Designing a minibinder against the restriction endonuclease BglII

This site on BglII poses a problem of mixed chemistry. It is made largely of loops and short helical stretches, where exposed backbone and small polar side chains lie near arginines, a glutamate and a tyrosine. A binder has to replace the water around these groups with suitable partners while fitting an uneven surface.

The target sequence is: MIQWQYFPKSDAAPPIAADVIAAFESATSSIDSSRHTLGSNSVLAAITPQLQAAGFMVETGKKAADKISVPVLFGLNGQLEKSFDADAYHADSGLVLEVEAGRAVANNQFLKDLFQACMMHNVYYLAIAVRNDYRGSSDFDAVLRFFDTMYASNRLSLPLKGILVIGY

The starting binder, 84 residues long, is: MSNEVYSKKEVKEILESGDFDRIVSMMEELIELYKKGEGISKFDFPFVINEADEYLLNILDETGSPEDRKRRDSVLDEYDAALK

The predicted pose of the binder on its target:
């Protein structure tokens, strides 16, 4: 079953977040982590048609031409100096989607995703999808607890308007 | 002296090879060395193993046998045990 939580809890999820949620919900039977052990490419492929219909650019492979590169720094004469790759990107809203198919919490992969999104040019939303069930534990619950603490402590200012956490 | 068994470039080459057995062999070697306090740092170990598993999951989706899936589970059980 697809679960999700938007942060901060004081705001409603923006319209583009609903499109991301709908894409995961439409693919539930094929990606649900309680029944499937898919790699990130297969999870992303399952939601790609719905994401593209909503206006996302989506990574199609691991080659450079297949990746979605989001600018971070511009150098001399406006040349791209630094970028990070994203699984999917909706440029009009500034939403980046990252899908984690392995352990997202134990190696702090979700924190890397957060940190990178905060440095991306004109990115204002992060959607991060993690497993509800990874080898008997819930990365979704763990990520929610971290963001609950981060927002409630109110000691960290992010350039992001919001964060969508999806458990699949 | 740092005695890293694999450079970052070598790890990337193994992961991008698409070779399930080669990736698992690297993971097994790193786990055994980690238990001895050699060959890979405490900070790099979880990143390399978990990144390797991301590649394994994608390979298993394409060509994975039940035996290959058991091998993945076994190496990850060994990893979990090494962290205790």
């Amino acid at each position: 079953m697809i679960q999700w939580q938007y942060f901060p809890k004081s705001d409603a999820a923006p319209p583009i977040a609903a499109d991301v949620i709908a894409a995961f919900e439409s693919a539930t039977s094929s990606i649900d982590s309680s029944r499937h052990t898919l790699g990130s490419n297969s999870v992303l492929a399952a939601i790609t048609p719905q994401l593209q219909a909503a206006g996302f650019m989506v990574e199609t492979g691991k080659k450079a031409a297949d990746k979605i590169s989001v600018p971070v720094l511009f150098g001399l004469n406006g040349q791209l100096e630094k970028s990070f790759d994203a699984d999917a990107y909706h440029a009009d809203s500034g939403l980046v989607l990252e899908v984690e198919a392995g352990r997202a919490v134990a190696n702090n992969q979700f924190l890397k995703d957060l940190f990178q999104a905060c440095m991306m040019h004109n990115v204002y939303y992060l959607a991060i999808a993690v497993r509800n069930d990874y080898r008997g534990s819930s990365d979704f619950d763990a990520v929610l607890r971290f963001f609950d603490t981060m927002y409630a402590s109110n000691r960290l200012s992010l350039p992001l308007k919001g964060i969508l956490v999806i458990g699949y | 002296m740092s005695n890293e068994v694999y450079s970052k470039k070598e790890v990337k080459e193994i992961l991008e090879s698409g070779d399930f057995d080669r990736i698992v062999s690297m993971m097994e070697e790193l786990i055994e060395l980690y238990k001895k306090g050699e060959g890979i740092s405490k900070f790099d170990f979880p990143f390399v193993i978990n990144e390797a598993d991301e590649y394994l999951l994608n390979i298993l989706d394409e060509t994975g046998s039940p035996e290959d899936r058991k091998r993945r589970d076994s190496v990850l059980d060994e990893y979990d045990a090494a962290l205790k």

Every effect below rests on how a computer model judges the interface it predicts, so structures and outcomes alike are computed, not measured. The binder faces the site with helices 3 and 4. Each round makes substitutions in the incumbent, the best design so far. Residues belong to the binder unless marked as the target's.

What does E54P+R72N+L76D, spanning both helices, do in round 1?

Prediction: Little change is expected. D76 forms salt bridges with target R103 and R135, and N72 removes a positive charge near that R135. However, P54 loses the glutamate's hydrogen bond to the backbone of target G102, and proline suits helices poorly. Gains and losses may cancel, and the starting design stays.

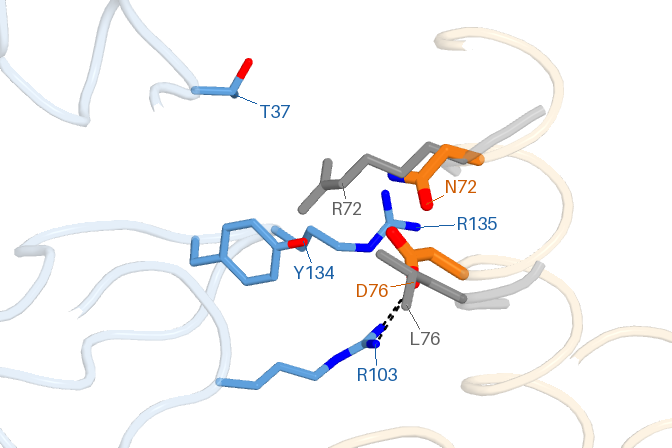
L76D and R72N near target R103, Y134 and R135, with old side chains gray, new ones orange and target residues blue. In every panel, a dashed line is a polar contact in that particular model; the text follows the consensus of the predictions, so the two can differ.

How does N58I, in helix 3, fare in round 2?

Prediction: It is expected to hurt badly, and the model finds no convincing bound arrangement. N58 rests against target N41 and hydrogen-bonds to the backbone of target S40 and N41. An isoleucine side chain cannot make those bonds, which probably explains the loss.

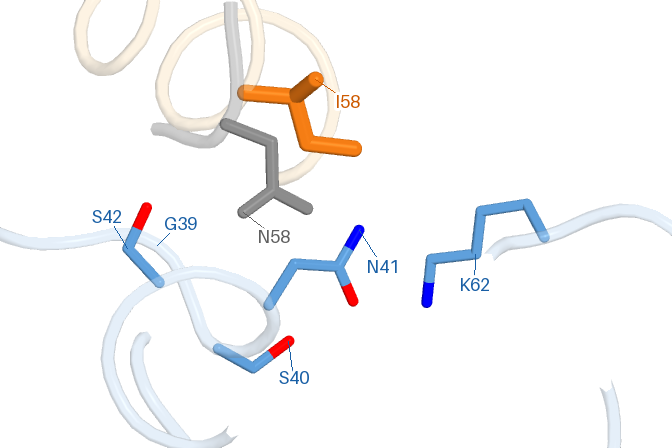
N58I beside target G39, S40, N41 and S42.

Round 3 combines P46Q+L57V in helix 3 with L76F in helix 4. What follows?

Prediction: The set should hurt greatly, leaving the binder's placement uncertain. In the incumbent, P46 grazes target N107, L57 lies against target A101, and L76 against target R135. The shorter valine may fall short of its partner, but no single substitution can be blamed.

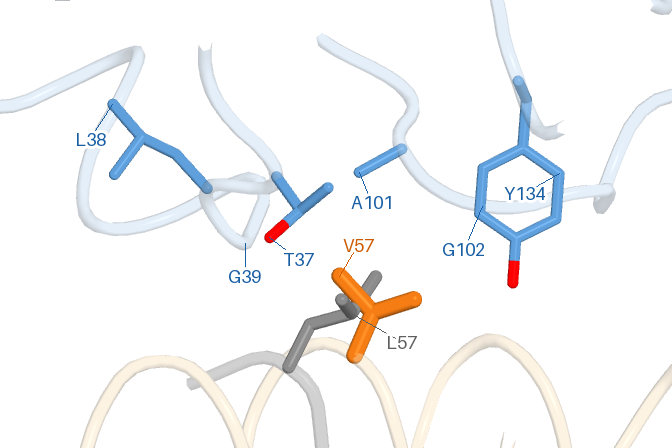
L57V among target T37, L38, G39, A101 and Y134.

What about E54T+D61E+D77E, across both helices, in round 4?

Prediction: A large setback is expected, with no reliable complex. The substitutions alter E54's bond to target G102, D77's salt bridge with target R135, and D61, which touches target L38 and hydrogen-bonds to target S42 and the G39 backbone. Glutamate keeps aspartate's charge, but its extra length could misplace such bonds.

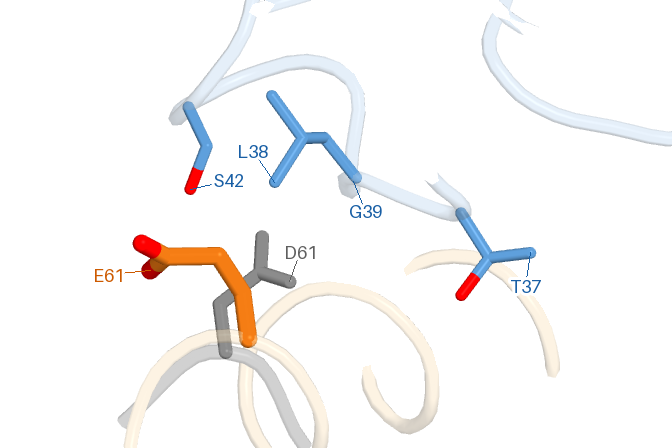
D61E beside target L38, G39 and S42.

Round 5 tries F47M in helix 3. Does it matter?

Prediction: It is expected to help, and this design becomes the incumbent. Both side chains only brush target N107, so the direct contact explains little. Elsewhere, E54 gains a hydrogen bond to that N107 and L57 meets target T37. The flexible methionine may let the helix settle differently.

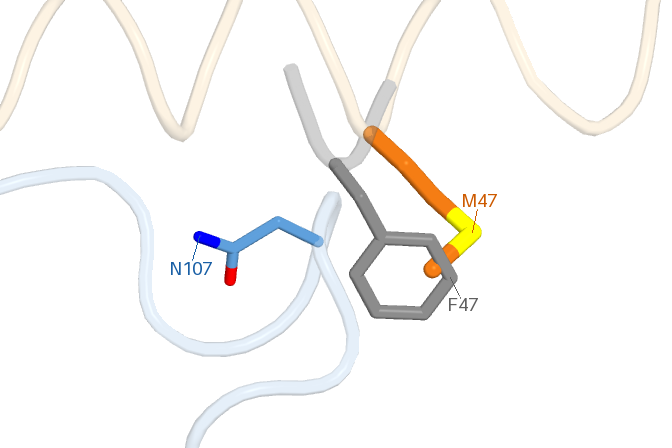
F47M near target N107.

What does L56I, also in helix 3, do in round 6?

Prediction: It should make no real difference, and the incumbent stays. Neither hydrophobic side chain keeps in contact with the target. E54's bond to target N107 disappears, apparently at little cost here.

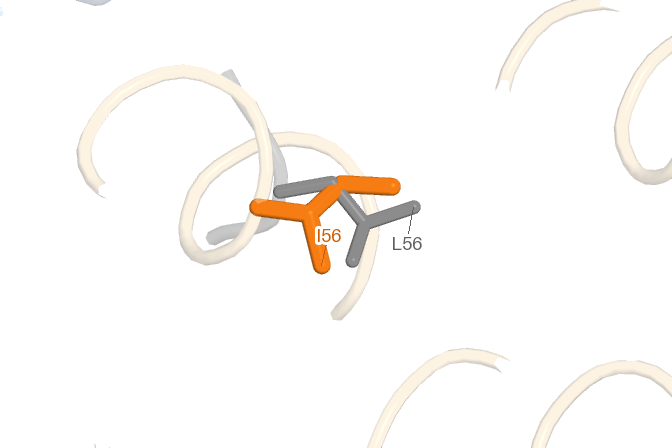
L56I, with no target residue close enough to be drawn.

How does N50D+E54D+L76M, involving both helices, compare in round 7?

Prediction: It comes out about level and is not kept. N50 lies against target R103 and N107, whereas D50 forms a salt bridge with the first and a hydrogen bond with the second. D54 trades target N107 for target S40, and M76 covers target R135 as leucine does. The new bonds may be offset by the loss of D53's bond to target Y134 and D73's salt bridge with target R135.

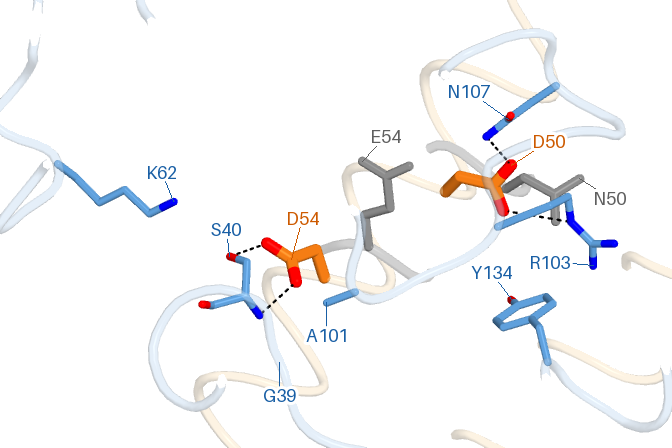
E54D and N50D near target S40, R103 and N107.

Round 8 brings D53L+D61Y in helix 3 and L76A in helix 4. What happens?

Prediction: These are expected to hurt severely, and no dependable binding mode emerges. Leucine cannot make D53's hydrogen bond to target Y134, alanine offers target R135 less surface, and tyrosine is bulky for D61's place by target G39 and S42. Any of these could contribute.

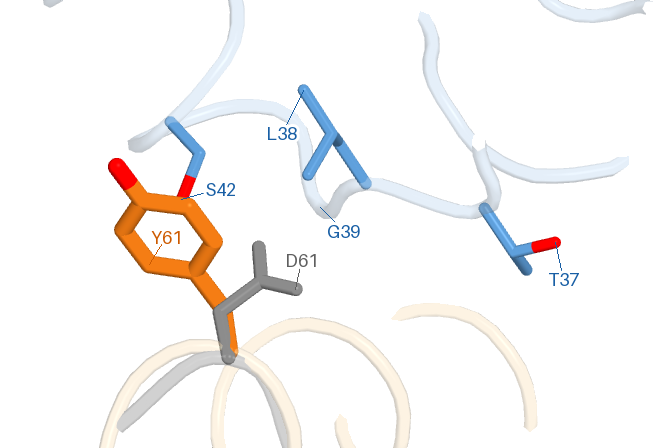
D61Y, overlaid on the earlier design's pose, beside target L38, G39 and S42.

What comes of E51T in helix 3 with L76F+D77E in helix 4, in round 9?

Prediction: The expected effect is neutral, so the incumbent remains. T51, like E51, scarcely reaches target N107, and F76 takes over leucine's contact with target R135. Positions 73 and 77 both lose their salt bridges to that arginine, while R72 gains a hydrogen bond to target Y134. Those bridges seem dispensable in this combination.

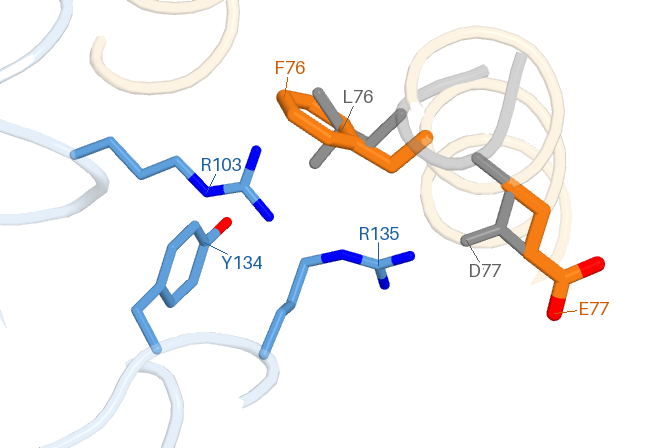
L76F and D77E near target R103, Y134 and R135.

Round 10 makes E54D alone, in helix 3. What is its effect?

Prediction: It is expected to hurt. The shorter side chain no longer sits near the like-charged target E100, but it exchanges the bond to target N107 for one to target S40. Glutamate's reach appears to suit this position better, which suggests that the accompanying substitutions in round 7 compensate for aspartate.

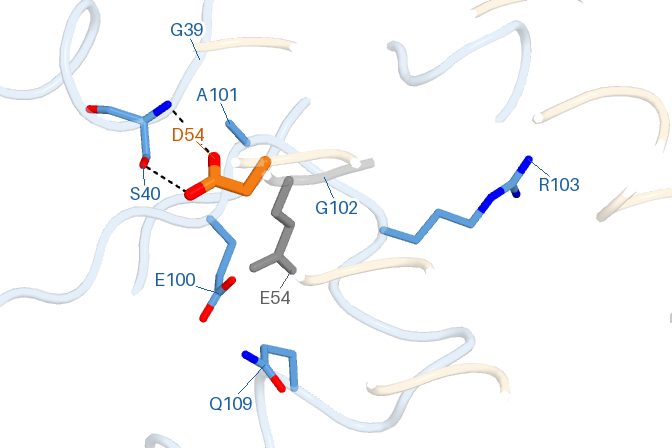
E54D near target S40, E100, A101 and G102.

How does helix 4 respond to R72Q+L76F+D77K in round 11?

Prediction: The combination should help, and it becomes the new incumbent. R72 puts a positive charge near target R135, whereas neutral Q72 hydrogen-bonds to both that arginine and target Y134. F76 extends leucine's contact with target R135 to target R103 and Y134, plausibly because a flat ring lies well against arginine and tyrosine. K77 gives up the aspartate's salt bridge. D53 and L57 now also rest on target Y134, though L57 leaves target T37 and A101. The credit is shared, since F76 brings no net gain in round 9.

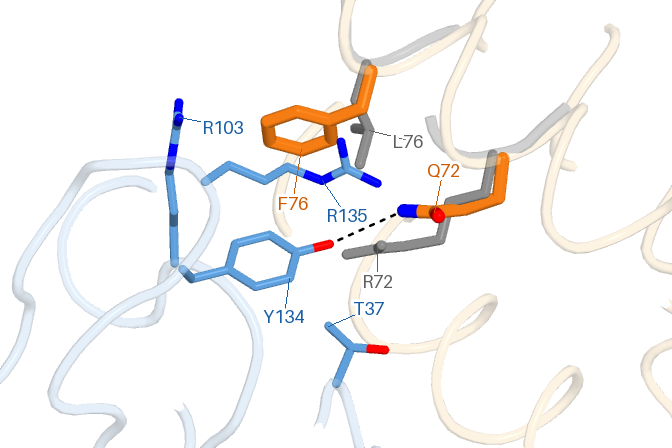
L76F and R72Q near target R103, Y134 and R135.

What does N58Q, in helix 3, do in round 12?

Prediction: It is expected to hurt substantially. Glutamine still touches target G39 and N41 and bonds to the N41 backbone, although its bond to target S40 is no longer to the backbone. Such similar contacts hardly explain so large a loss, but the longer amide may fit less precisely.

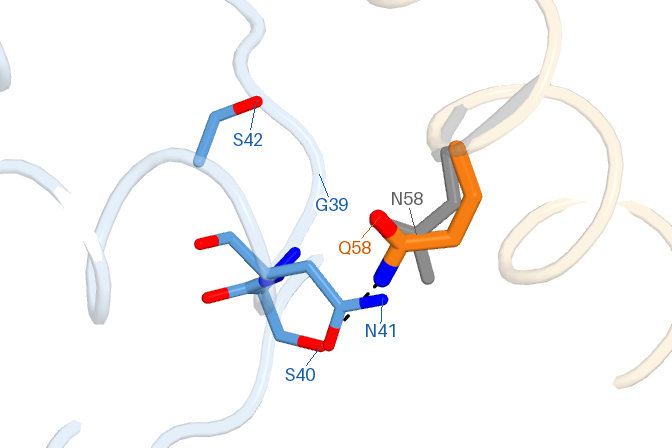
N58Q beside target G39, S40 and N41.

Round 13 places M47N+D53K+D61Y along helix 3. How does it fare?

Prediction: Considerable harm is expected, and the model cannot place the binder with assurance. M47 only skims target A106, N107 and N108. K53 replaces a partner of target Y134 with a positive charge in an arginine-rich region, and Y61 removes the carboxylate that bonds to target G39 and S42. Their effects cannot be separated.

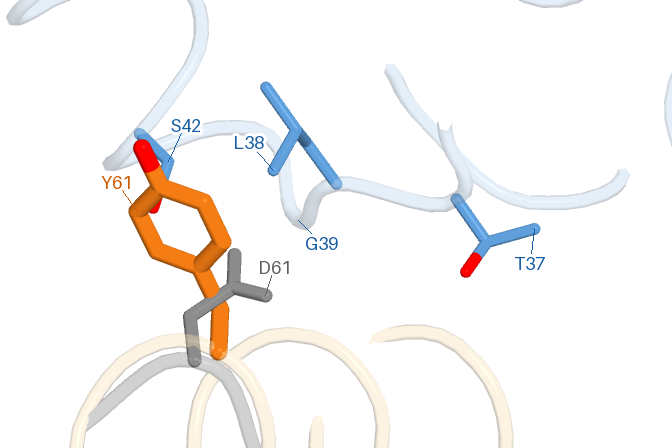
D61Y, overlaid on the earlier design's pose, near target T37, L38, G39 and S42.

What about N58S, in helix 3, in round 14?

Prediction: This should hurt a great deal. Serine makes only glancing contact with target G39 and N41, the bonds to the backbone of target S40 and N41 vanish, and E54 loses target N107. Together with isoleucine and glutamine, this suggests that the position needs both asparagine's amide and its length.

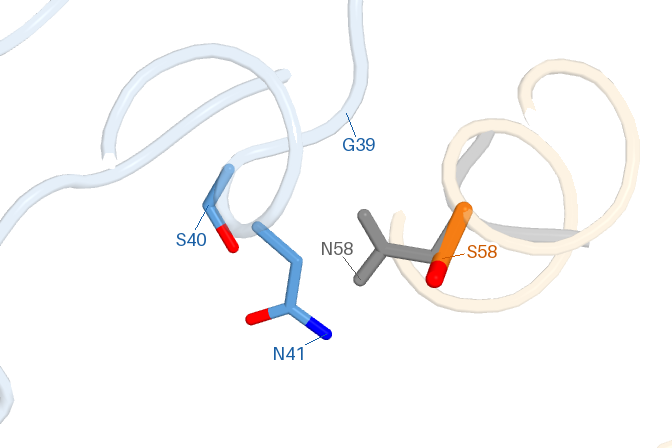
N58S beside target G39, S40 and N41.

In round 15, what follows from D53E+D61L in helix 3 and F76Y in helix 4?

Prediction: A steep decline is expected, without a trustworthy complex. E53 lengthens a partner of target Y134, and Y76 adds a hydroxyl to the ring lying among target R103, Y134 and R135. L61 cannot hydrogen-bond to target G39 or S42, making it a plausible but unproven cause.

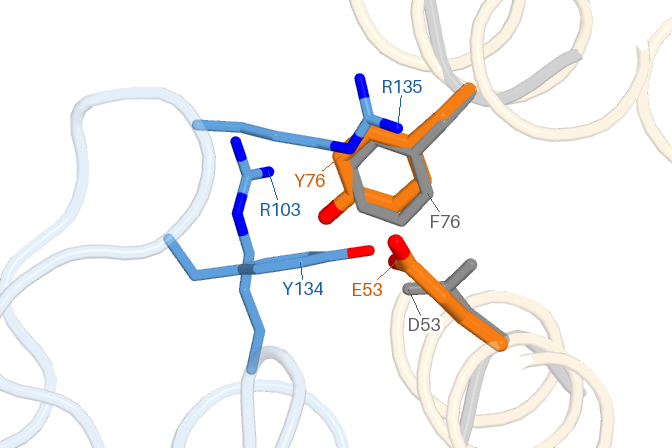
F76Y and D53E, overlaid on the earlier design's pose, near target R103, Y134 and R135.

How does E54Q+D61K+D73Y, across both helices, do in round 16?

Prediction: It is expected to hurt heavily, and the binder's position is unresolved. Q54 removes a negative charge near target E100, which might be welcome. But K61 reverses the charge beside target G39 and S42, and Y73 cannot keep the salt bridge to target R135. The individual costs are unknown.

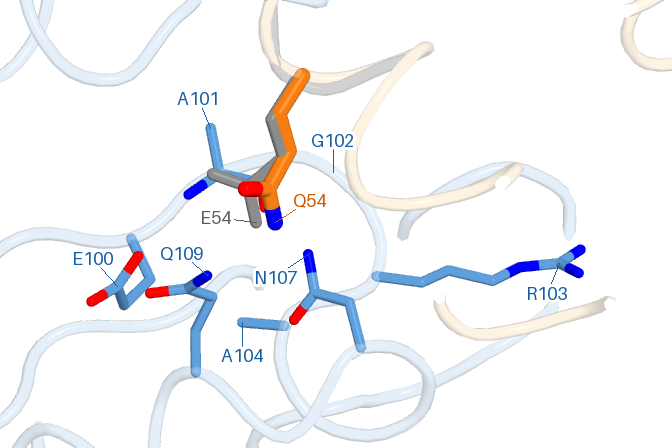
E54Q, overlaid on the earlier design's pose, near target E100, A101 and N107.

Round 17 pairs M47L+N50H in helix 3 with F76L in helix 4. What results?

Prediction: The set should hurt. L47 sits closer against target N107, and H50 adds target R103 to its contacts with target A106 and N107. Yet L76 keeps only target R135 of the ring's partners, and Q72 loses its bond to that arginine. The losses on helix 4 may outweigh the added contacts.

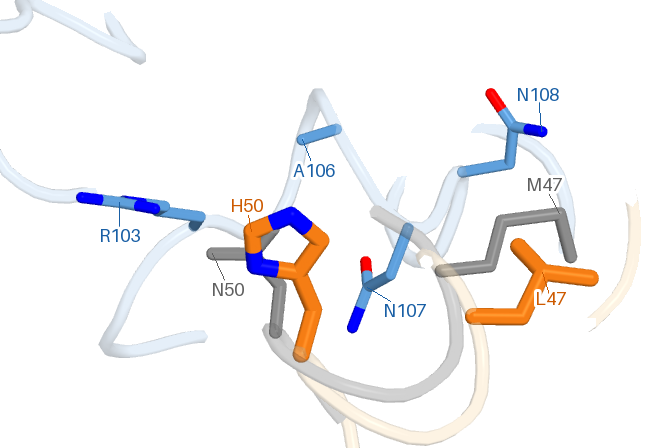
N50H and M47L near target R103, A106 and N107.

What does Q72E+D73E+Y79Q, all in helix 4, do in round 18?

Prediction: It is expected to hurt sharply. E72 exchanges hydrogen bonds to target Y134 and R135 for a salt bridge with the arginine, and E73 loses its own bridge. Q79 bonds to target R103, which the tyrosine hardly reaches. D53 abandons target Y134 for target R135, and E54 loses target N107. The new charge pairs seem a poor exchange for the hold on the tyrosine.

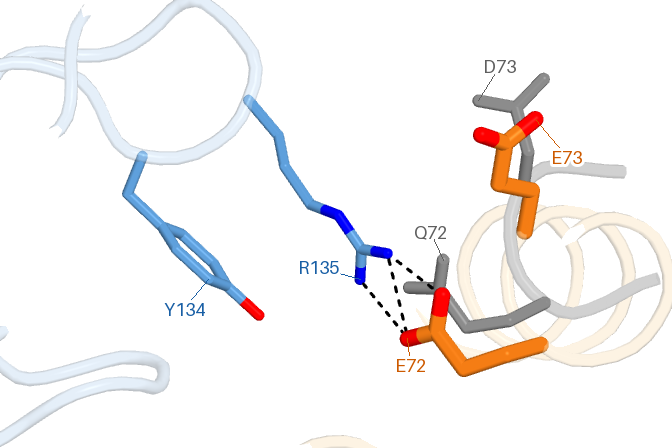
Q72E and D73E near target Y134 and R135.

The best design overall comes from round 11 and carries F47M+R72Q+L76F+D77K. Its interface is predicted with confidence and rates far above that of the start.

Its sequence is: MSNEVYSKKEVKEILESGDFDRIVSMMEELIELYKKGEGISKFDFPMVINEADEYLLNILDETGSPEDRKRQDSVFKEYDAALK

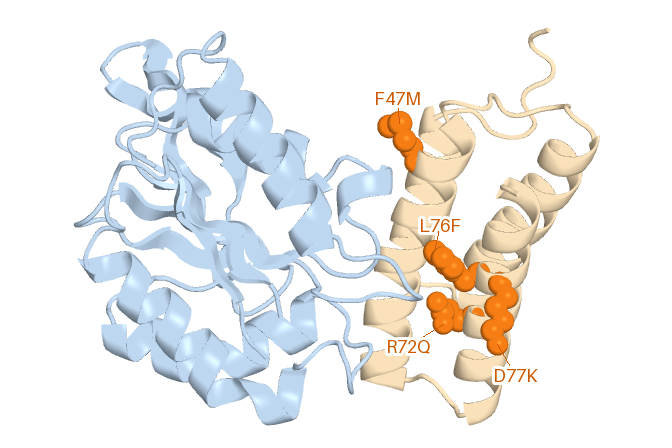
The whole final complex, with the target pale blue, the binder pale orange and side chains that differ from the start as orange spheres.

What does this target want from a binder?

On helix 3, the predictions favor short polar side chains against target residues 38 to 42. The clearest case is N58, which bonds to the target backbone and tolerates none of the replacements tried. D61 also looks worth keeping, although its replacements, all heavily penalized, always come with other substitutions. Further along, the modelled interface uses N50 and E54 at target N107, and D53 and L57 at target Y134. Methionine is preferred to phenylalanine at position 47.

On helix 4, the predictions favor neutral, hydrogen-bonding Q72 together with aromatic F76 against target R103, Y134 and R135, flanked by salt bridges from D73 and D80. Position 77 need not be acidic in that setting. They argue against resizing N58, shortening E54 on its own, putting bulky or positive side chains at position 61, and pursuing salt bridges at the expense of contact with target Y134.